Substitutions in a minibinder against a Bacteroidales 3D domain protein

The target is a 3D domain-containing protein from Bacteroidales, possibly just one domain of it. The site combines strands bearing nonpolar side chains with acidic loops, and the starting design, a three-helix binder of 74 residues, also touches the target's hydrophobic N-terminal segment.

Target sequence: MKQLFVILISIIGLATMAQGQSHDVYATMYYATRGGCTASGSRVVPSKVKSGEHRWVALSRDLFKAGYRMGDTIVVTSANNSFVNGYWVVKDKMAGRRKIDFLVHRSDARKFRNGSVTIRKMDDSDEMVVKDGELIVQNN

Starting binder: MKLPDIDFSGKELSEEEKEKLKKFAEEFDKKHGDNPIVRQLMSLLEVFRQQKRPLMVYKVLEYLVKLLEEEEKQ

In silico complex, binder last:
Amino acid sequence: MKQLFVILISIIGLATMAQGQSHDVYATMYYATRGGCTASGSRVVPSKVKSGEHRWVALSRDLFKAGYRMGDTIVVTSANNSFVNGYWVVKDKMAGRRKIDFLVHRSDARKFRNGSVTIRKMDDSDEMVVKDGELIVQNN
Amino acid sequence: MKLPDIDFSGKELSEEEKEKLKKFAEEFDKKHGDNPIVRQLMSLLEVFRQQKRPLMVYKVLEYLVKLLEEEEKQ
Repeated sequence: MKQLFVILISIIGLATMAQGQSHDVYATMYYATRGGCTASGSRVVPSKVKSGEHRWVALSRDLFKAGYRMGDTIVVTSANNSFVNGYWVVKDKMAGRRKIDFLVHRSDARKFRNGSVTIRKMDDSDEMVVKDGELIVQNN
Repeated sequence: MKLPDIDFSGKELSEEEKEKLKKFAEEFDKKHGDNPIVRQLMSLLEVFRQQKRPLMVYKVLEYLVKLLEEEEKQ
């Protein structure tokens, strides 16, 4: 109720975001565990991970140095792992270099495969659409 | 249900415009608040609001309203 109203009044007059560089990174997953907390201080709620309300990732520290920030919405593209395609929100940090770790509900684990993916920041030219009951990202 | 006809290009909303948005938001939440796709999109809209990306908020919200209007015709 109050959420949508606050969103509606916030539309007023802010600048657009330009498209940034993409990065090839290695994807792994970790399970949403009740009581967990991310490096950004957000509490893990497994039911919201399952529903897609919380689509969260951890990035390795070199990616933060490359310009990604906590709270950024990113677009993930993989030819071999359709489960990860779409938007994700940076909420956590991980060890390593050129890595991304997807927060996944245990019931969805079989849909995920480790491997290379491409990431970039979401920009104002991206569109969200629903296809086959799933929310996906399109760039026109 | 349609978004109220409000000019978001200005710097401020009138109290009348805010009231129209409040009523729209209440009716929308009552009708669609439990829809799983709506809940997912509302979560994303909050992310865009926090990132101060109002164009993305508007584009996604406009799409959501159109999508739900199409569902009502079926």

All structures here are predicted, and the binding outcomes are computed from them rather than measured. Each variant is compared with the parent sequence, the best design so far.

The first variant is L45D+R53Y. Binder Leu45 rests against target Ile7, while Arg53, in a loop, hydrogen-bonds to the backbone of target Met122 and Asp123 and pairs with Asp124. Predicted affinity worsens sharply, and no reliable pose emerges. Removing a positive charge and adding a negative one probably suits this acidic site poorly, though either substitution could be responsible.

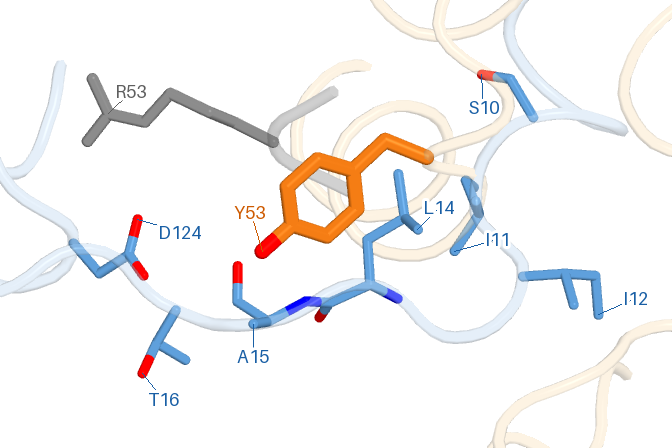
R53Y overlaid on the parent pose, with the old side chain gray, the new one orange, and target residues including Leu14 and Asp124 blue. Dashes in these pictures mark polar contacts in a single prediction; some don't hold up in repeat predictions, and the text doesn't count them.

In D29I+M56N, binder Asp29 gives up a hydrogen bond to the backbone of target Met1, and Met56 its packing against target Asp124. The modelled interaction is far weaker than the parent's, with no dependable pose. Short, polar asparagine may be a poor replacement for methionine, but the effects cannot be separated.

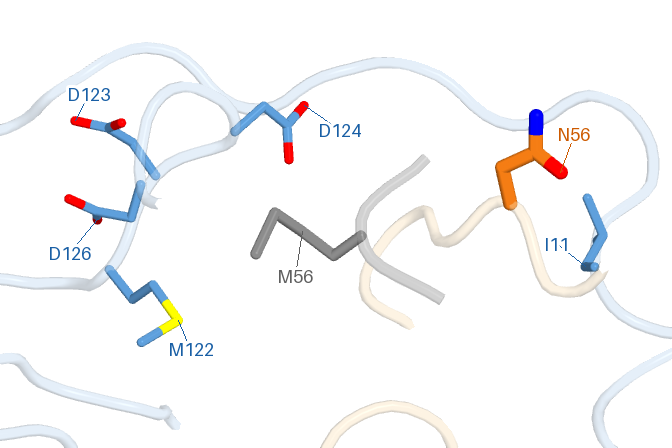
M56N overlaid on the parent pose, near target Met122, Asp124 and Asp126.

K22M+Q50K changes binder Lys22, which touches target Phe5, and Gln50, which has no consistent partner. Predicted affinity stays about where it was. Neither new residue engages the target, and the pose shifts: binder Phe8 leaves target Ile11 and Ile12, while binder Tyr63 gains packing against target Val130. The losses and gains may offset each other.

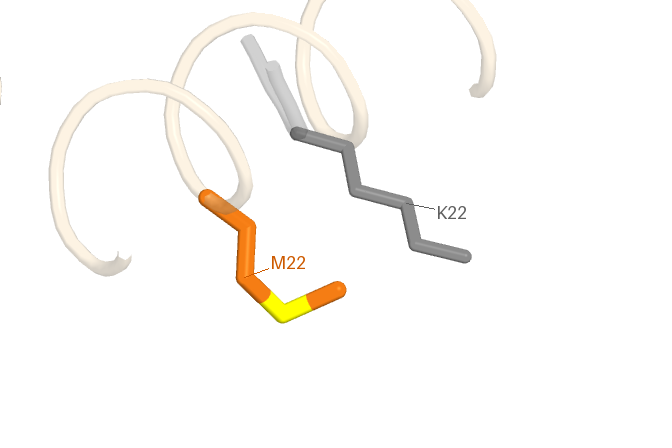
K22M with the parent overlaid on the new pose, and no target residue near enough to draw.

L21F+P54L alters binder Leu21, against target Phe5 and Leu8, and Pro54, which starts helix 3 beside target Ile11 and Leu14. Computed affinity is much worse, and the binder cannot be placed with confidence. Larger side chains might disturb its helical packing, but the contacts do not explain the result.

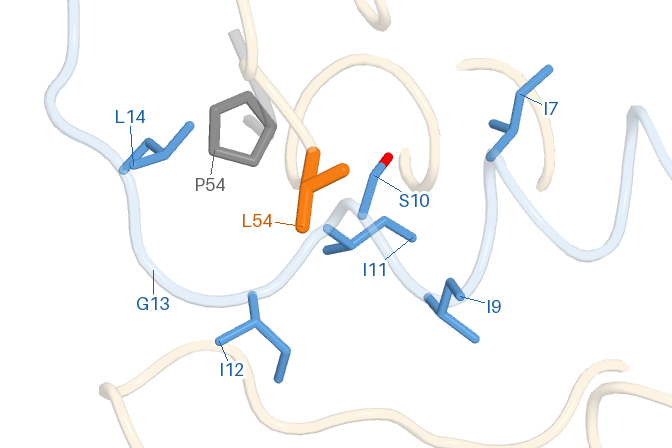
P54L overlaid on the parent pose, near target Ser10, Ile11 and Leu14.

L44K+Y58W replaces binder Leu44, lying against target Tyr87 and Met128, and Tyr58, against target Ile11. This variant's predicted interaction is far weaker, and its pose is uncertain. Burying a lysine charge in a nonpolar patch is a likely cost, although the bulky tryptophan may contribute.

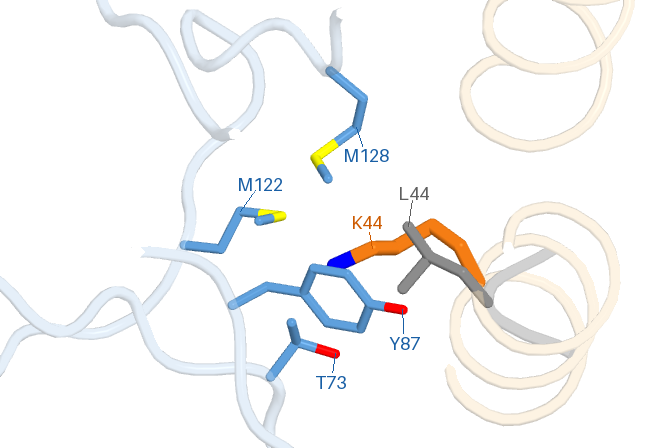
L44K overlaid on the parent pose, among target Thr73, Tyr87, Met122 and Met128.

Next is Q51R+V57A. Binder Gln51 hydrogen-bonds to target Thr73 and the Gly71 backbone, and binder Val57 touches target Ile11. Predicted affinity falls, and no convincing pose is found. Arginine may be too long to reproduce glutamine's hydrogen bonds, though its effect is not isolated.

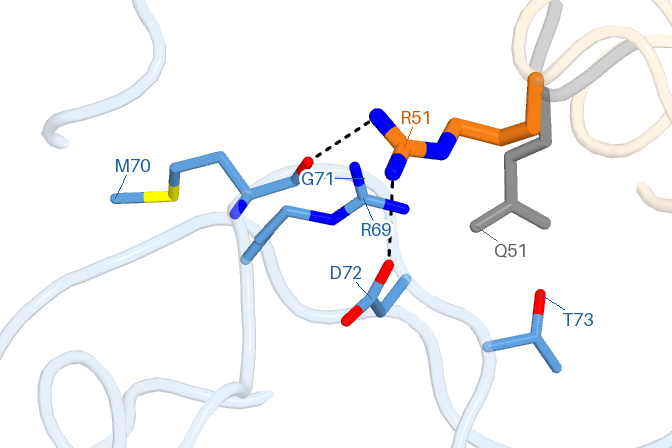
Q51R beside target Gly71, Asp72 and Thr73.

F24K+V57P changes binder Phe24 and Val57, which contact target Leu8 and Ile11, respectively. Computed affinity is roughly maintained. Neither replacement holds a contact, and in the shifted pose binder Ile37 reaches target Glu134 and Leu135. Tolerance of such drastic substitutions suggests that these contacts with the target's N-terminal segment contribute little.

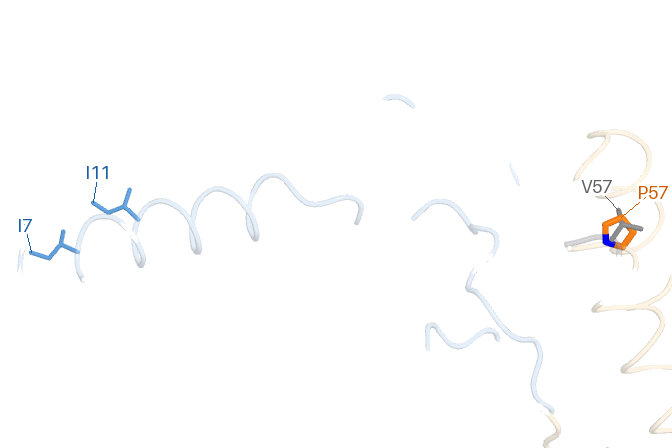
V57P with target Ile7 and Ile11.

F24L+L45I again varies binder Phe24, against target Leu8, together with Leu45, against target Ile7. The modelled interaction about matches the parent's. Both contacts disappear as the pose shifts, and binder Gln40 gains a hydrogen bond to the backbone of target Ser51. Again, the N-terminal packing looks replaceable.

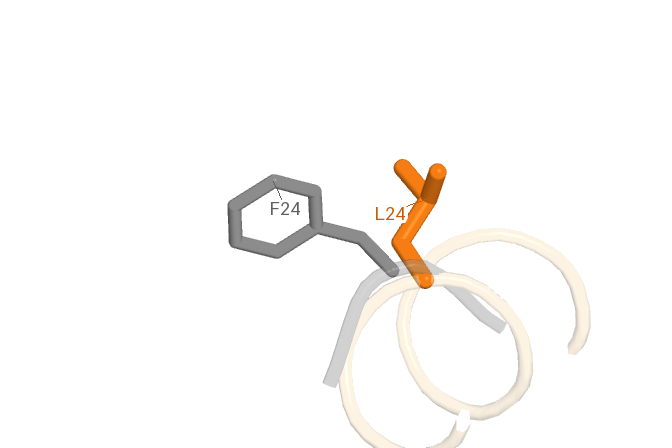
F24L with the parent overlaid on the new pose, and no target residue within drawing range.

K22L+L55V replaces binder Lys22, on target Phe5, and Leu55, on target Asp124. Expected affinity is essentially unchanged. Neither new side chain keeps a partner, and the contacts shift much as with K22M+Q50K, suggesting that neither original residue is essential. The starting design remains the parent sequence.

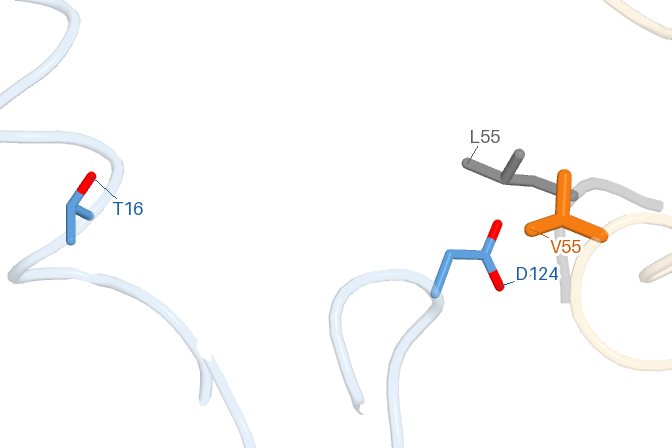
L55V with target Thr16 and Asp124.

Q40E+L41I alters neighbors in helix 2. Binder Gln40 hydrogen-bonds to target Tyr87 and touches Gly52, and both binder residues meet target Leu135. Predicted affinity worsens greatly, leaving no trustworthy pose. Glutamate may be repelled by nearby target Glu53, and beta-branched isoleucine may fit less well than leucine.

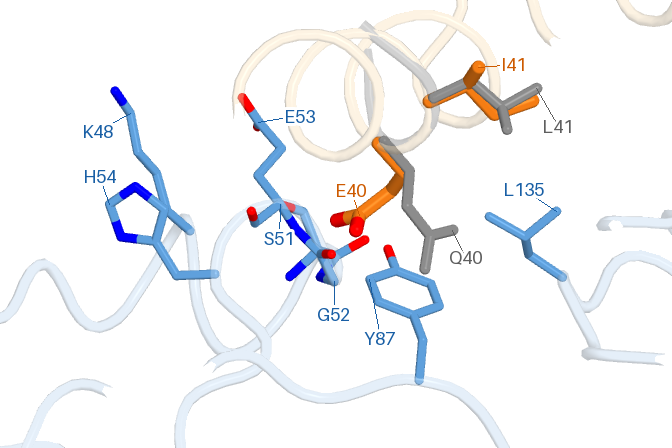
Q40E+L41I overlaid on the parent pose, near target Gly52, Glu53, Tyr87 and Leu135.

F28L+D29K changes helix 1, where binder Phe28 touches target Leu4 and binder Asp29 hydrogen-bonds to target Met1. The predicted interaction is far stronger, and this variant becomes the parent sequence. Neither new residue contacts the target consistently. The pose shifts, with binder Tyr63 gaining packing against target Val130 and binder Phe8 and Leu13 losing N-terminal contacts. Similar shifts earlier brought no benefit, so the contacts do not explain this gain. A more positive binder may simply suit the acidic site better.

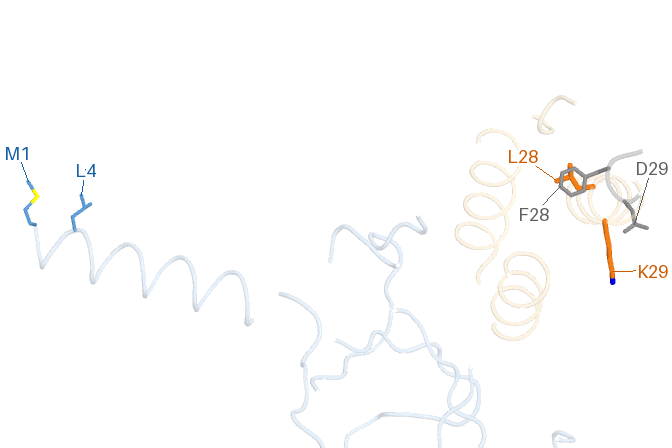
F28L+D29K with target Met1 and Leu4.

In P54Y+Y63F, binder Pro54 now has no regular partner, while Tyr63 lies along target Met128, Val129 and Val130 and hydrogen-bonds to the Val130 backbone. Predicted affinity rises, and both substitutions are carried forward. Binder Phe63 loses the hydrogen bond but keeps the packing and adds target Leu135, while binder Tyr54 makes no lasting contact. Binder Met56 also gains target Met122, and binder Lys59 pairs with target Glu127. The plain ring may sit better on this nonpolar patch, though neither substitution is tested alone.

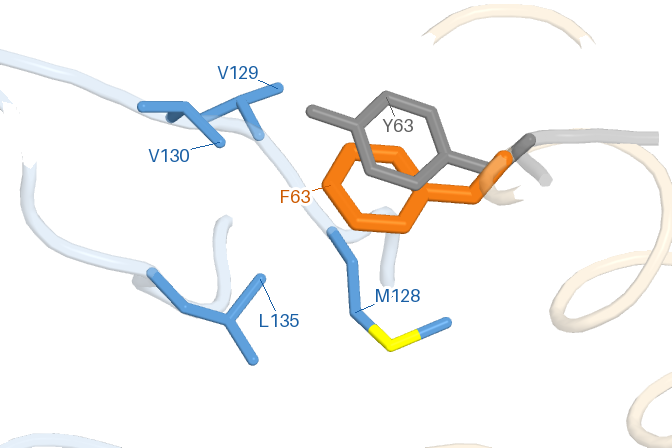
Y63F against target Met128, Val129, Val130 and Leu135.

F48H+M56N replaces binder Phe48, on target Thr73 and Met122, and binder Met56, on target Met122 and Asp124. Computed affinity worsens severely, with no reliable pose. Both substitutions probably strip nonpolar cover from target Met122. M56N has now appeared in both this loss and an earlier one, though never alone.

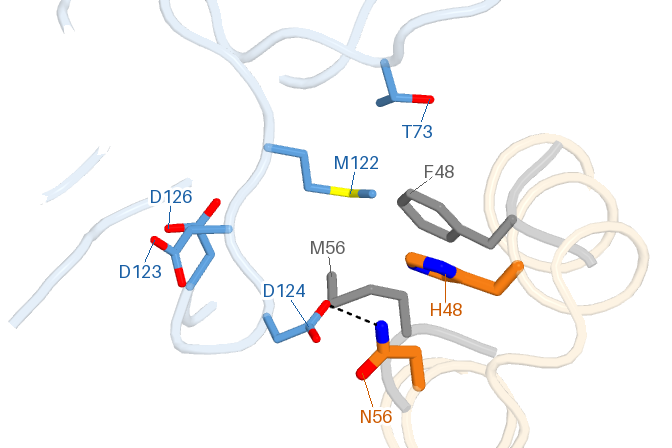
F48H+M56N near target Thr73, Met122 and Asp124.

L41F+S43K changes binder Leu41, against target Leu135, and Ser43, against target Glu53. The modelled interaction is much weaker than the parent's, and its geometry is unresolved. Lysine might seem a natural partner for glutamate, but both replacements are larger and may crowd this face of helix 2.

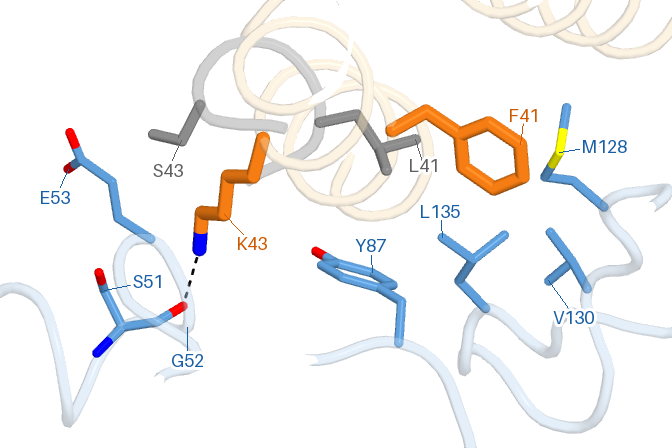
L41F+S43K near target Glu53, Tyr87, Met128 and Leu135.

In I37F+K59L, binder Ile37 only grazes target Leu135, whereas binder Lys59 pairs with target Glu127 and hydrogen-bonds to the backbone of Asp124 and Asp126. Predicted affinity falls steeply, and no clear pose remains. Leucine cannot supply those polar interactions, which is a plausible cause, although phenylalanine could also clash.

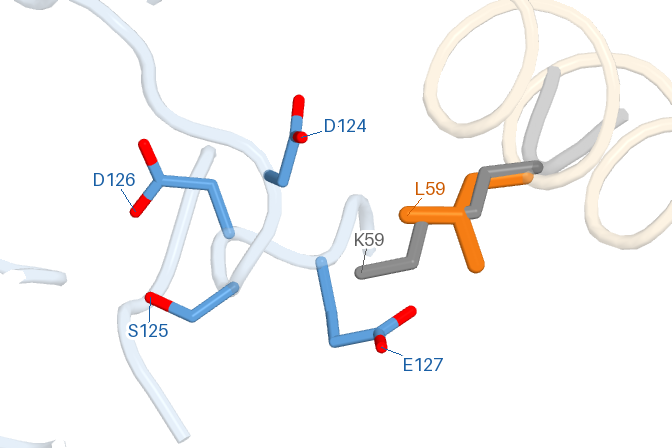
K59L overlaid on the parent pose, beside target Asp124, Ser125, Asp126 and Glu127.

N35H+R39K alters binder Asn35, a loop residue without a consistent partner, and Arg39, which forms a salt bridge with target Glu53. Predicted affinity improves, and both substitutions are kept. Binder His35 remains unengaged, and Lys39 touches target Glu53 without the salt bridge. Binder Ser43 gains a hydrogen bond to that residue's backbone, while binder Leu41 and Leu44 reach target Met128 and Thr73, respectively. Helix 2 may seat more closely, though the credit cannot be assigned to either substitution.

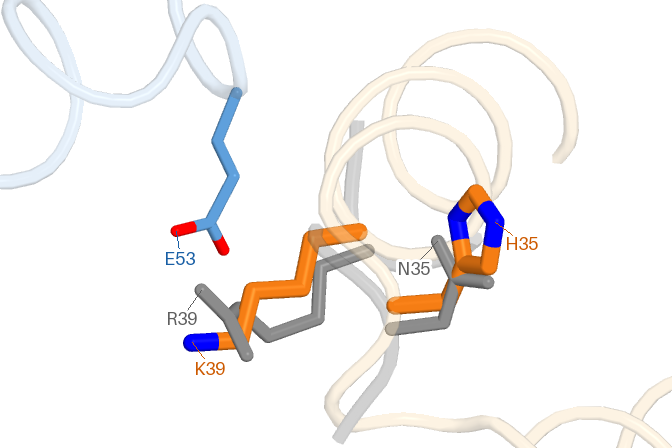
N35H+R39K with target Glu53.

The best design carries F28L+D29K+N35H+R39K+P54Y+Y63F. It is predicted to bind far better than the starting design, and its interface is modelled with confidence.

Final binder: MKLPDIDFSGKELSEEEKEKLKKFAEELKKKHGDHPIVKQLMSLLEVFRQQKRYLMVYKVLEFLVKLLEEEEKQ

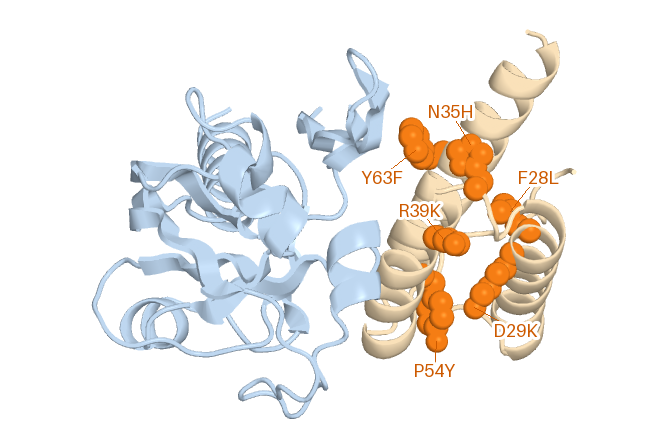
The final complex, with the target pale blue, the binder pale orange and the substituted side chains as orange spheres.

The predictions favor a binder that lays helices 2 and 3 across the target's strands and acidic loops, with no apparent need for the N-terminal segment. The center calls for nonpolar side chains: binder Leu41, Leu44, Phe48, Met56, Val60 and Phe63 cover target Thr73, Tyr87, Met122, Met128, Val130 and Leu135. Around them, neutral binder Gln40, Ser43 and Gln51 supply hydrogen bonds, while positive Lys39, Arg53 and Lys59 meet target Glu53, Asp124 and Glu127.

Because the substitutions come in pairs, advice on single positions is an inference. On the binder, the predictions argue against charged or polar residues at 44, 48 and 56, new acids at 40 and 45, extra bulk at 41, 43 and 51, and removing the positive charge at 53 or 59.